The target was a DUF6883 domain-containing protein from the cyanobacterial class Cyanophyceae, possibly a single domain of it. The site was a face of beta strands bordered by loops, and the binder was a 122-residue nanobody.

Target sequence: MTAIRQLATTNKAVEDNTNEYGTFYTIAGNLQGVNGQNLAVITVWLESKHDGSFRFITLKPKKD

Starting nanobody: QVQLVESGGGSVQPGESLRLSCQASGRIDFFLAMAWYRQAPGKQRELVARISAGGTITYGDSAWGRFTISRDNTRNTVYLQMTSLNVEDTAVYYCNGLRARIGPRIGLVDYWGRGTQVTVSS

Backbone model:
């Protein structure tokens, strides 16, 4: 039982696309549940054109 | 934990140049952004320069035209090239890395180095 007690492994931040709000990045990761099961996920982040700050947008399951 | 270690600080005379280096214990392309901040005595910490994973660079007001941030992913190192230094640039310079935290709470985590002193005096 480790995943909920720890941050998931994070991978390379990959630039995805750019729009009027800024630049989007995707980061693949794994969430490890209390029973040791892994859930592969994709997280989406936005780098703001306004001030360069980052914010989390969404999380979705990673499809093979 | 990821460690960031600054080097290259020191004492110089006005008009001279310095290059600061920040070595990461892990891969720097796992960070959303890397940055240099500085803090002079009695002042708040301020952004000097930031470079995002996609290569976008933002300079703070104090750095415009004189300082250049760059990174070398193969050496896991971020640099700050400082030119035309003056006494107002005297400060402790800190390396910063912004990383995603993906876990029970999703968010952003800042990693900070211990800082390197830059002193500009006659």
């Amino acid at each position: 039982m480790t995943a909920i007690r720890q941050l998931a492994t994070t991978n390379k931040a990959v630039e995805d696309n750019t729009n009027e709000y800024g630049t989007f990045y995707t980061i693949a990761g794994n969430l490890q549940g209390v029973n040791g099961q892994n859930l592969a996920v994709i997280t989406v982040w936005l780098e703001s054109k306004h001030d360069g700050s980052f914010r989390f947008i969404t999380l979705k399951p990673k499809k093979d | 934990q990821v460690q960031l270690v600054e080097s290259g600080g020191g004492s110089v005379q006005p008009g001279e140049s310095l290059r600061l280096s920040c070595q990461a214990s892990g891969r720097i392309d796992f960070f959303l952004a890397m940055a240099w901040y500085r803090q002079a005595p009695g002042k708040q910490r301020e952004l000097v320069a930031r470079i995002s994973a996609g290569g976008t660079i933002t300079y703070g007001d104090s750095a415009w035209g004189r300082f250049t941030i760059s990174r070398d992913n193969t050496r896991n190192t971020v640099y700050l090239q400082m030119t035309s230094l003056n006494v107002e640039d005297t400060a402790v310079y800190y390396c910063n890395g912004l990383r995603a935290r993906i876990g029970p709470r999703i968010g952003l985590v800042d990693y900070w180095g211990r800082g390197t002193q830059v002193t500009v005096s006659s």

Residues are numbered sequentially along each chain, without an antibody numbering scheme. All structures and shifts in binding were computed, and none was checked by experiment.

In the starting model, the nanobody's CDR1 and CDR3 covered a hydrophobic patch formed by the target's Y25, I27, W45 and F54. CDR1 also lay along the target loop at N11 to A13, while CDR2 made hydrogen bonds to the target's Y25 and E47.

The first trial was T56→H in CDR2, where the threonine only grazed the target's E47. Its predicted effect was to strengthen binding, and the variant became the running best. The histidine lay against the target's T23 and E47 and hydrogen-bonded to the latter, while the binder's R50 gained a hydrogen bond to the backbone of target D51. The longer polar side chain probably bridged a gap that threonine could not.

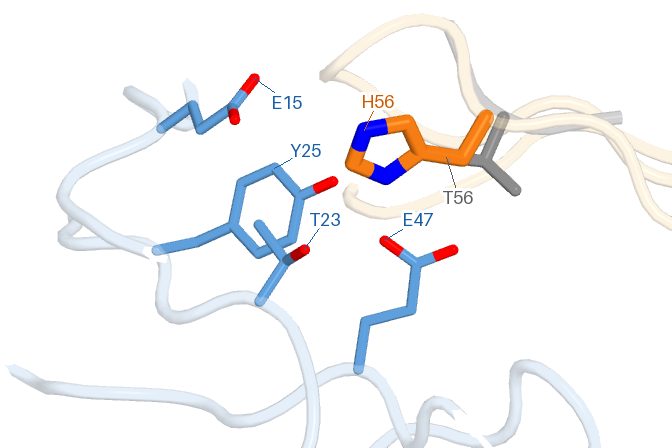
T56→H is shown near target E15, T23, Y25 and E47, with the old side chain gray, the new one orange and the target's residues blue. Each close-up shows one of several predicted models, with close polar atoms joined by dashes; a bond that most other predictions lack is treated as absent in the text.

Next came G54→A, at a CDR2 glycine whose backbone hydrogen-bonded to the target's Y25. With this change, the binder was expected to hold the target about as before, so the glycine stayed. Alanine kept the hydrogen bond and added contact with target E15 and Y25. There seemed to be room for a methyl group, but little reward for it.

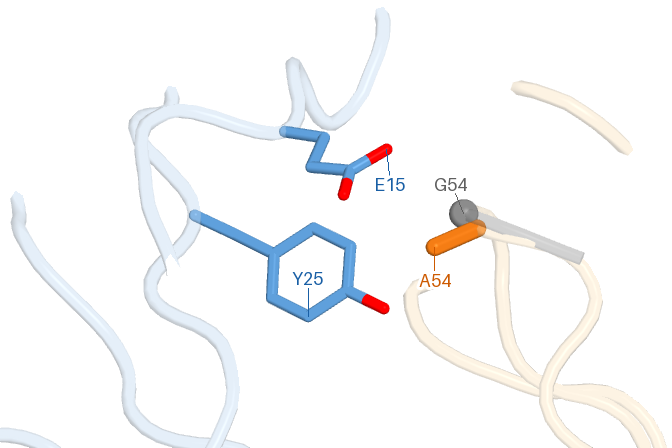
G54→A is shown with target E15 and Y25.

A53→F enlarged the neighboring residue, which rested on the target's Y25. Relative to the running best it was likely detrimental to binding, and it was dropped. The ring reached target K12 and A13, and the binder's D29 formed a salt bridge with K12. However, D29 lost its backbone hydrogen bond to A13, and the binder's F30 and L32 lost contact with target N11 and Y25, respectively. The extra bulk apparently pushed CDR1 out of place.

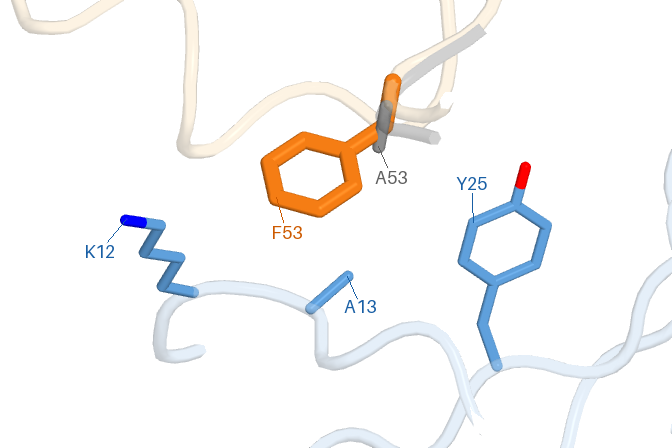
A53→F is shown with target K12, A13 and Y25.

In CDR3, R99→G removed an arginine that hydrogen-bonded to the backbone of the target's T9. The model estimated that this boosted binding, and it was carried forward alongside H56. The glycine merely brushed target A8, but the binder's I102 gained contact with target G29. Less bulk or more backbone freedom may have let CDR3 settle better, outweighing the lost bond.

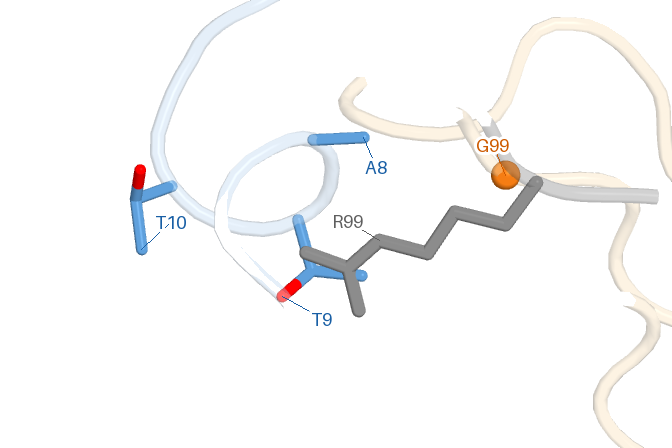
R99→G is shown with target A8, T9 and T10.

L108→A shortened a CDR3 leucine that sat on the target's W45 and F54. Swapped into the running best, it severely impaired predicted binding and was discarded. Alanine hardly reached W45, and the binder's L32, A53 and I102 also lost contacts. Leucine is well suited to covering aromatic rings, and removing it probably loosened the interface as a whole.

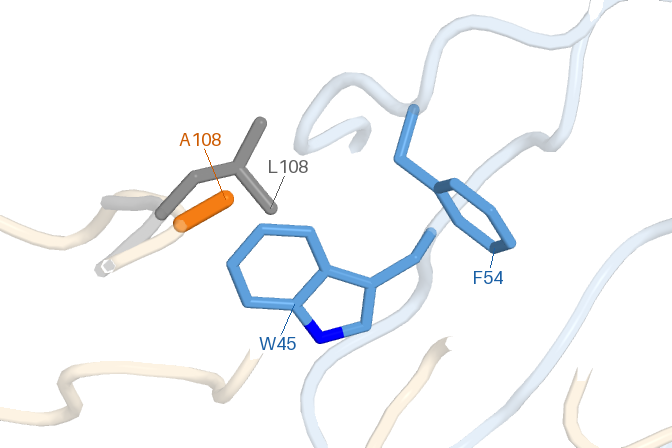
L108→A is shown with target W45 and F54.

L32→V altered the CDR1 leucine nestled among the target's Y25, I27, W45 and F54. The modelled complex held together far less tightly than the running best, so leucine was retained. The variant could not be placed reliably on the target. Valine is also hydrophobic, but being shorter and branched close to the backbone, it presumably could not fill the same space.

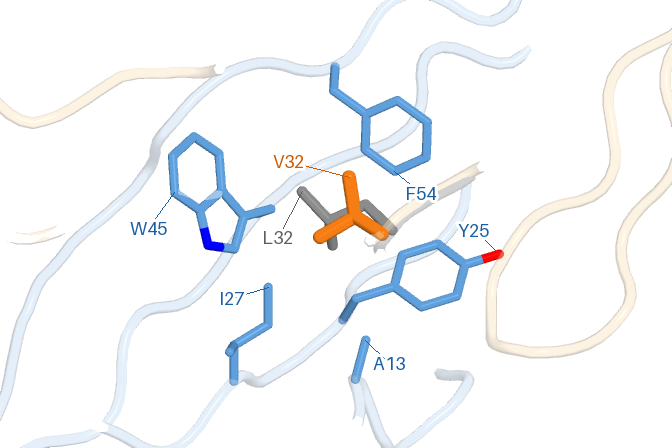
L32→V is shown with target A13, Y25, I27, W45 and F54.

One residue earlier, F31→H replaced a ring that leaned on the target's T9. The computed effect was to weaken binding greatly, and the change was set aside. No dependable binding mode emerged, which that modest contact alone does not explain. The phenylalanine may have supported the shape of CDR1 in a way that a smaller, more polar ring could not.

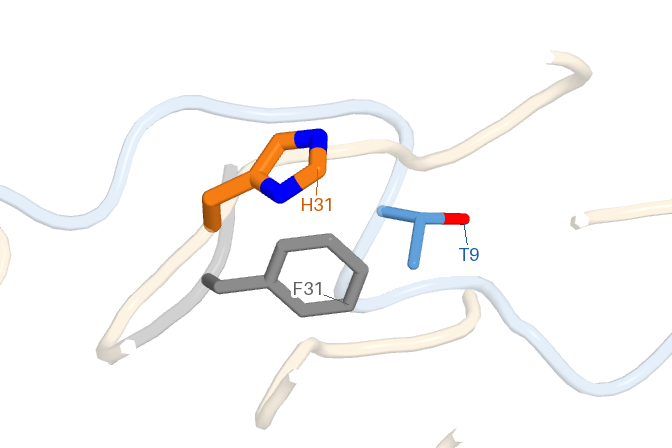
F31→H is shown near target T9, with the variant superimposed on the earlier design's pose.

D29→Q changed the CDR1 aspartate that lay against the target's K12 and made a backbone-to-backbone hydrogen bond with A13. With glutamine, the binder was predicted to bind far less avidly, and the aspartate stayed. The position of the variant on the target was uncertain. Glutamine could in principle make the same backbone bond, so its greater length or the loss of negative charge beside the lysine was the likelier cause.

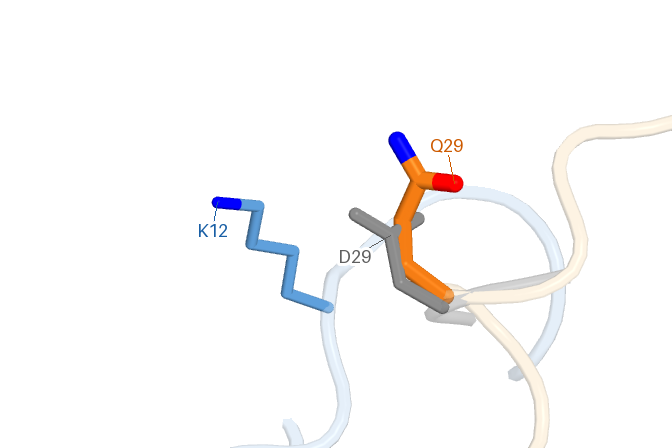
D29→Q is shown near target K12, with the variant superimposed on the earlier design's pose.

Back in CDR3, A100→L put a larger side chain where alanine touched the target's W45. This was judged likely to be very harmful to binding and was not kept. The calculation found no convincing arrangement for the complex. Although the surface was hydrophobic, the space over the tryptophan was probably too tight for leucine.

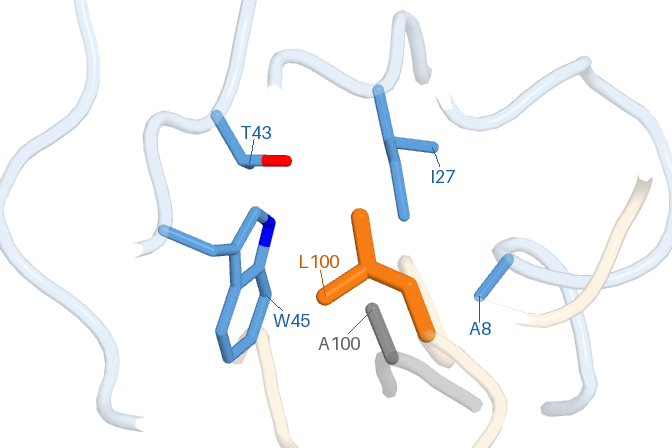
A100→L is shown near target A8, I27, T43 and W45, with the variant superimposed on the earlier design's pose.

L98→V trimmed a CDR3 leucine in contact with the target's F54. By the model's estimate, binding was essentially unchanged, and the running best stood. Valine made only glancing contact with the ring. Since the same substitution had been so costly at binder position 32, this contact appeared to be more peripheral.

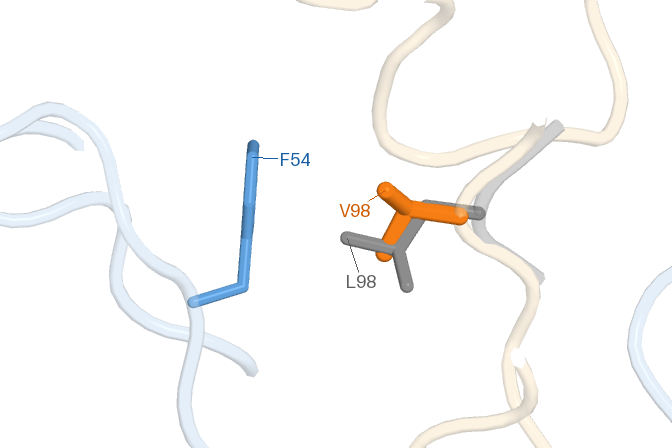
L98→V is shown with target F54.

G99→V restored a side chain at the CDR3 glycine that skimmed the target's A8. Introduced into the running best, it reduced predicted binding, so glycine remained. Valine found no stable partner. The binder's S52 gained contact with target F54, but R50 lost a hydrogen bond to the backbone of target G52, and A53 drew away from target A13. With glycine ahead of both arginine and valine, the loop seemed to prefer flexibility or minimal bulk here.

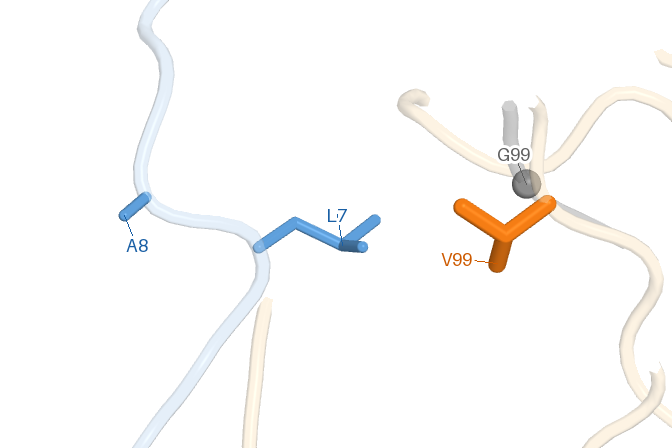
G99→V is shown with target L7 and A8.

D29→S returned to the aspartate beside the target's K12 and A13, this time with a small polar residue. The resulting complex was computed to be much weaker than the running best, and the change was rejected. Again the binder had no well-defined placement. A longer and a shorter neutral residue had now both fared badly, which suggested that the carboxylate itself mattered, either by attracting K12 or by shaping CDR1.

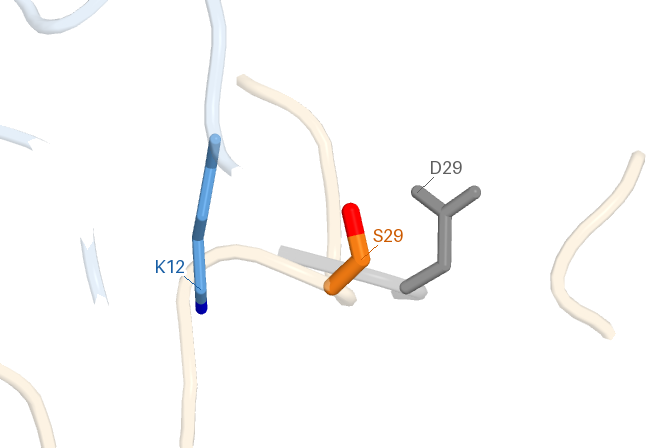
D29→S is shown near target K12, with the variant superimposed on the earlier design's pose.

F30→N replaced a CDR1 ring that by now lay along the target loop from T9 to K12. Its modelled effect was to weaken binding, and it was not adopted. Yet asparagine touched target A8 through N11 and hydrogen-bonded to the backbone of T9, N11 and K12, so the contacts did not explain the result. Such bonds may barely repay the cost of stripping water from an amide.

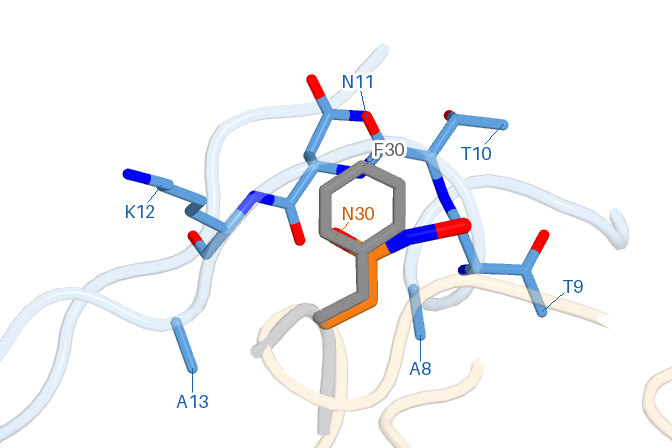
F30→N is shown with the target loop from A8 to A13.

G107→T added a side chain to a CDR3 glycine lying just within reach of the target's W45. With it, the binder was expected to bind less avidly, and glycine was kept. Threonine made no lasting contact, and the nanobody adopted a different pose. A branched residue may have distorted the backbone between the binder's I106 and L108, both of which had rested on W45.

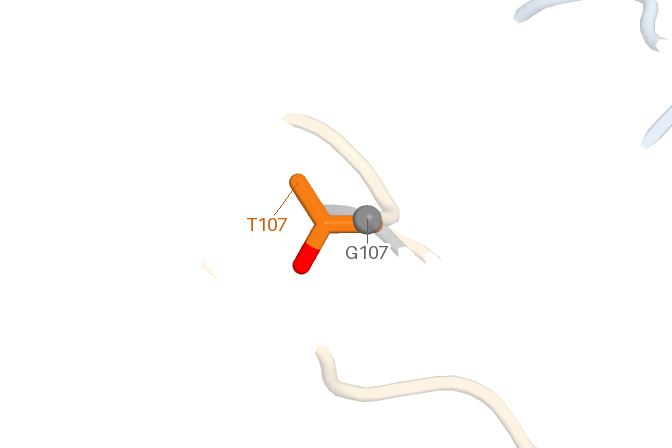
G107→T is shown with the old binder superimposed on the new pose and no target residue close enough to be drawn.

H56→T put the original threonine back in place of the histidine that touched the target's T23 and hydrogen-bonded to E47. Against the running best, the reversal was likely to be strongly detrimental to binding, and histidine stayed. The variant had no trustworthy docked position, even though the starting design had docked with threonine. The histidine's reach may have mattered more once the binder's R99 was gone.

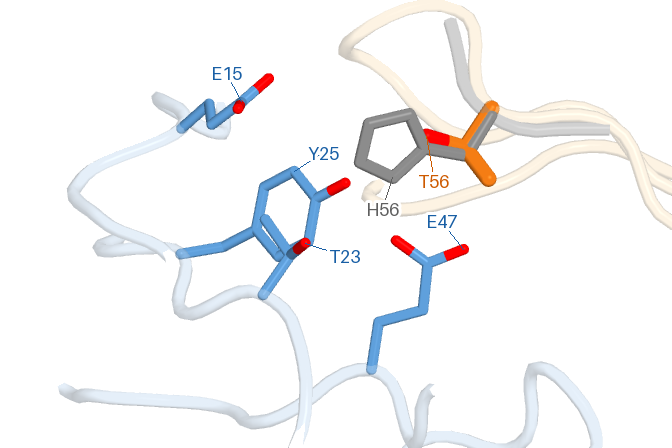
H56→T is shown near target E15, T23, Y25 and E47, with the variant superimposed on the earlier design's pose.

R101→E reversed the charge of a CDR3 residue that had only faint contact with the target's A8. The model estimated no real change in binding, and arginine was left in place. Glutamate had no persistent contact, although the binder's I106 picked up target L31. The side chain probably faced mostly solvent, where its charge mattered little.

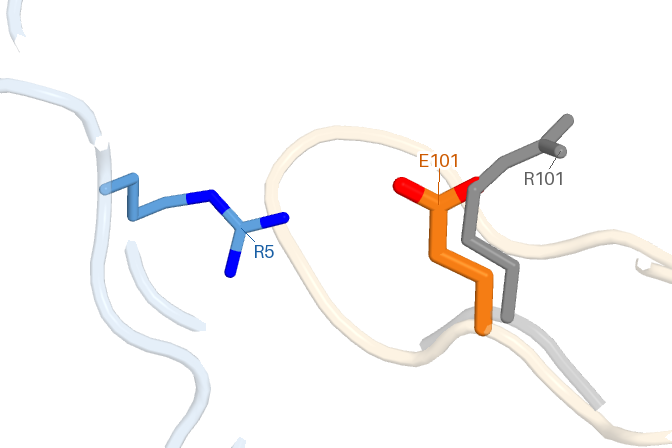
R101→E is shown with target R5.

F30→T placed a small branched residue at the phenylalanine running along the target's T9 to K12. Swapped into the running best, it improved predicted binding and was kept. Threonine touched only target T10 and N11. The binder's Y111 gained a hydrogen bond to the backbone of target A8, while I106 lost contact with target L59. Because asparagine had done worse than phenylalanine, smaller size or polarity alone could not account for the gain. Threonine's particular shape may have helped the target loop settle against the binder.

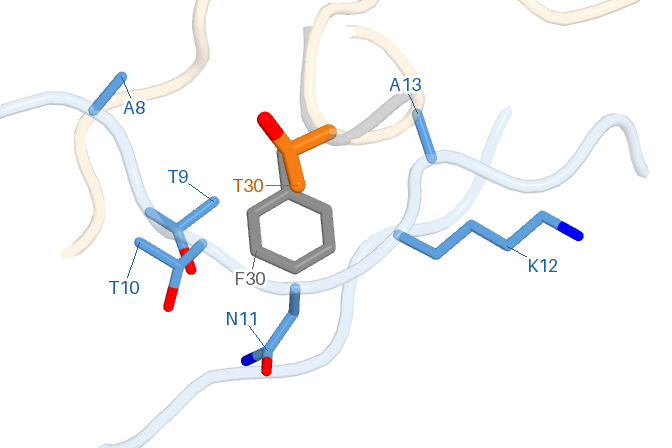
F30→T is shown with the target loop from A8 to A13.

The best design overall was therefore F30→T/T56→H/R99→G, predicted to bind far better than the start, with a confidently modelled interface. In that model the binder's H56 hydrogen-bonded to the target's T23 rather than E47, and the backbone of the binder's A100 paired with that of target T9.

Final sequence: QVQLVESGGGSVQPGESLRLSCQASGRIDTFLAMAWYRQAPGKQRELVARISAGGHITYGDSAWGRFTISRDNTRNTVYLQMTSLNVEDTAVYYCNGLGARIGPRIGLVDYWGRGTQVTVSS

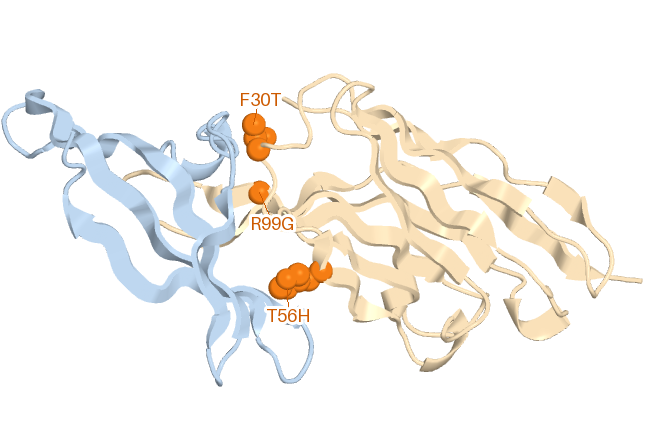
The whole final complex is shown with the target pale blue, the binder pale orange and the side chains that differ from the start as orange spheres.

Taken together, the predictions favored a close hydrophobic fit over the target's Y25, I27, W45 and F54. That meant leucine at binder positions 32 and 108 and a small alanine at 100, with I102 and I106 extending the contact, though neither was varied. Along the target loop from T9 to A13, they favored an acidic residue at binder position 29, threonine at 30 and phenylalanine at 31. They also favored histidine at 56, facing the target's T23 and E47, and glycine at 99 and 107 in CDR3. Binder positions 54, 98 and 101 tolerated the changes tried. The predictions argued against shortening the central leucines, neutralizing D29, adding bulk at 53 or 100, replacing the CDR3 glycines with branched residues, and assuming that extra hydrogen bonds would by themselves improve a design.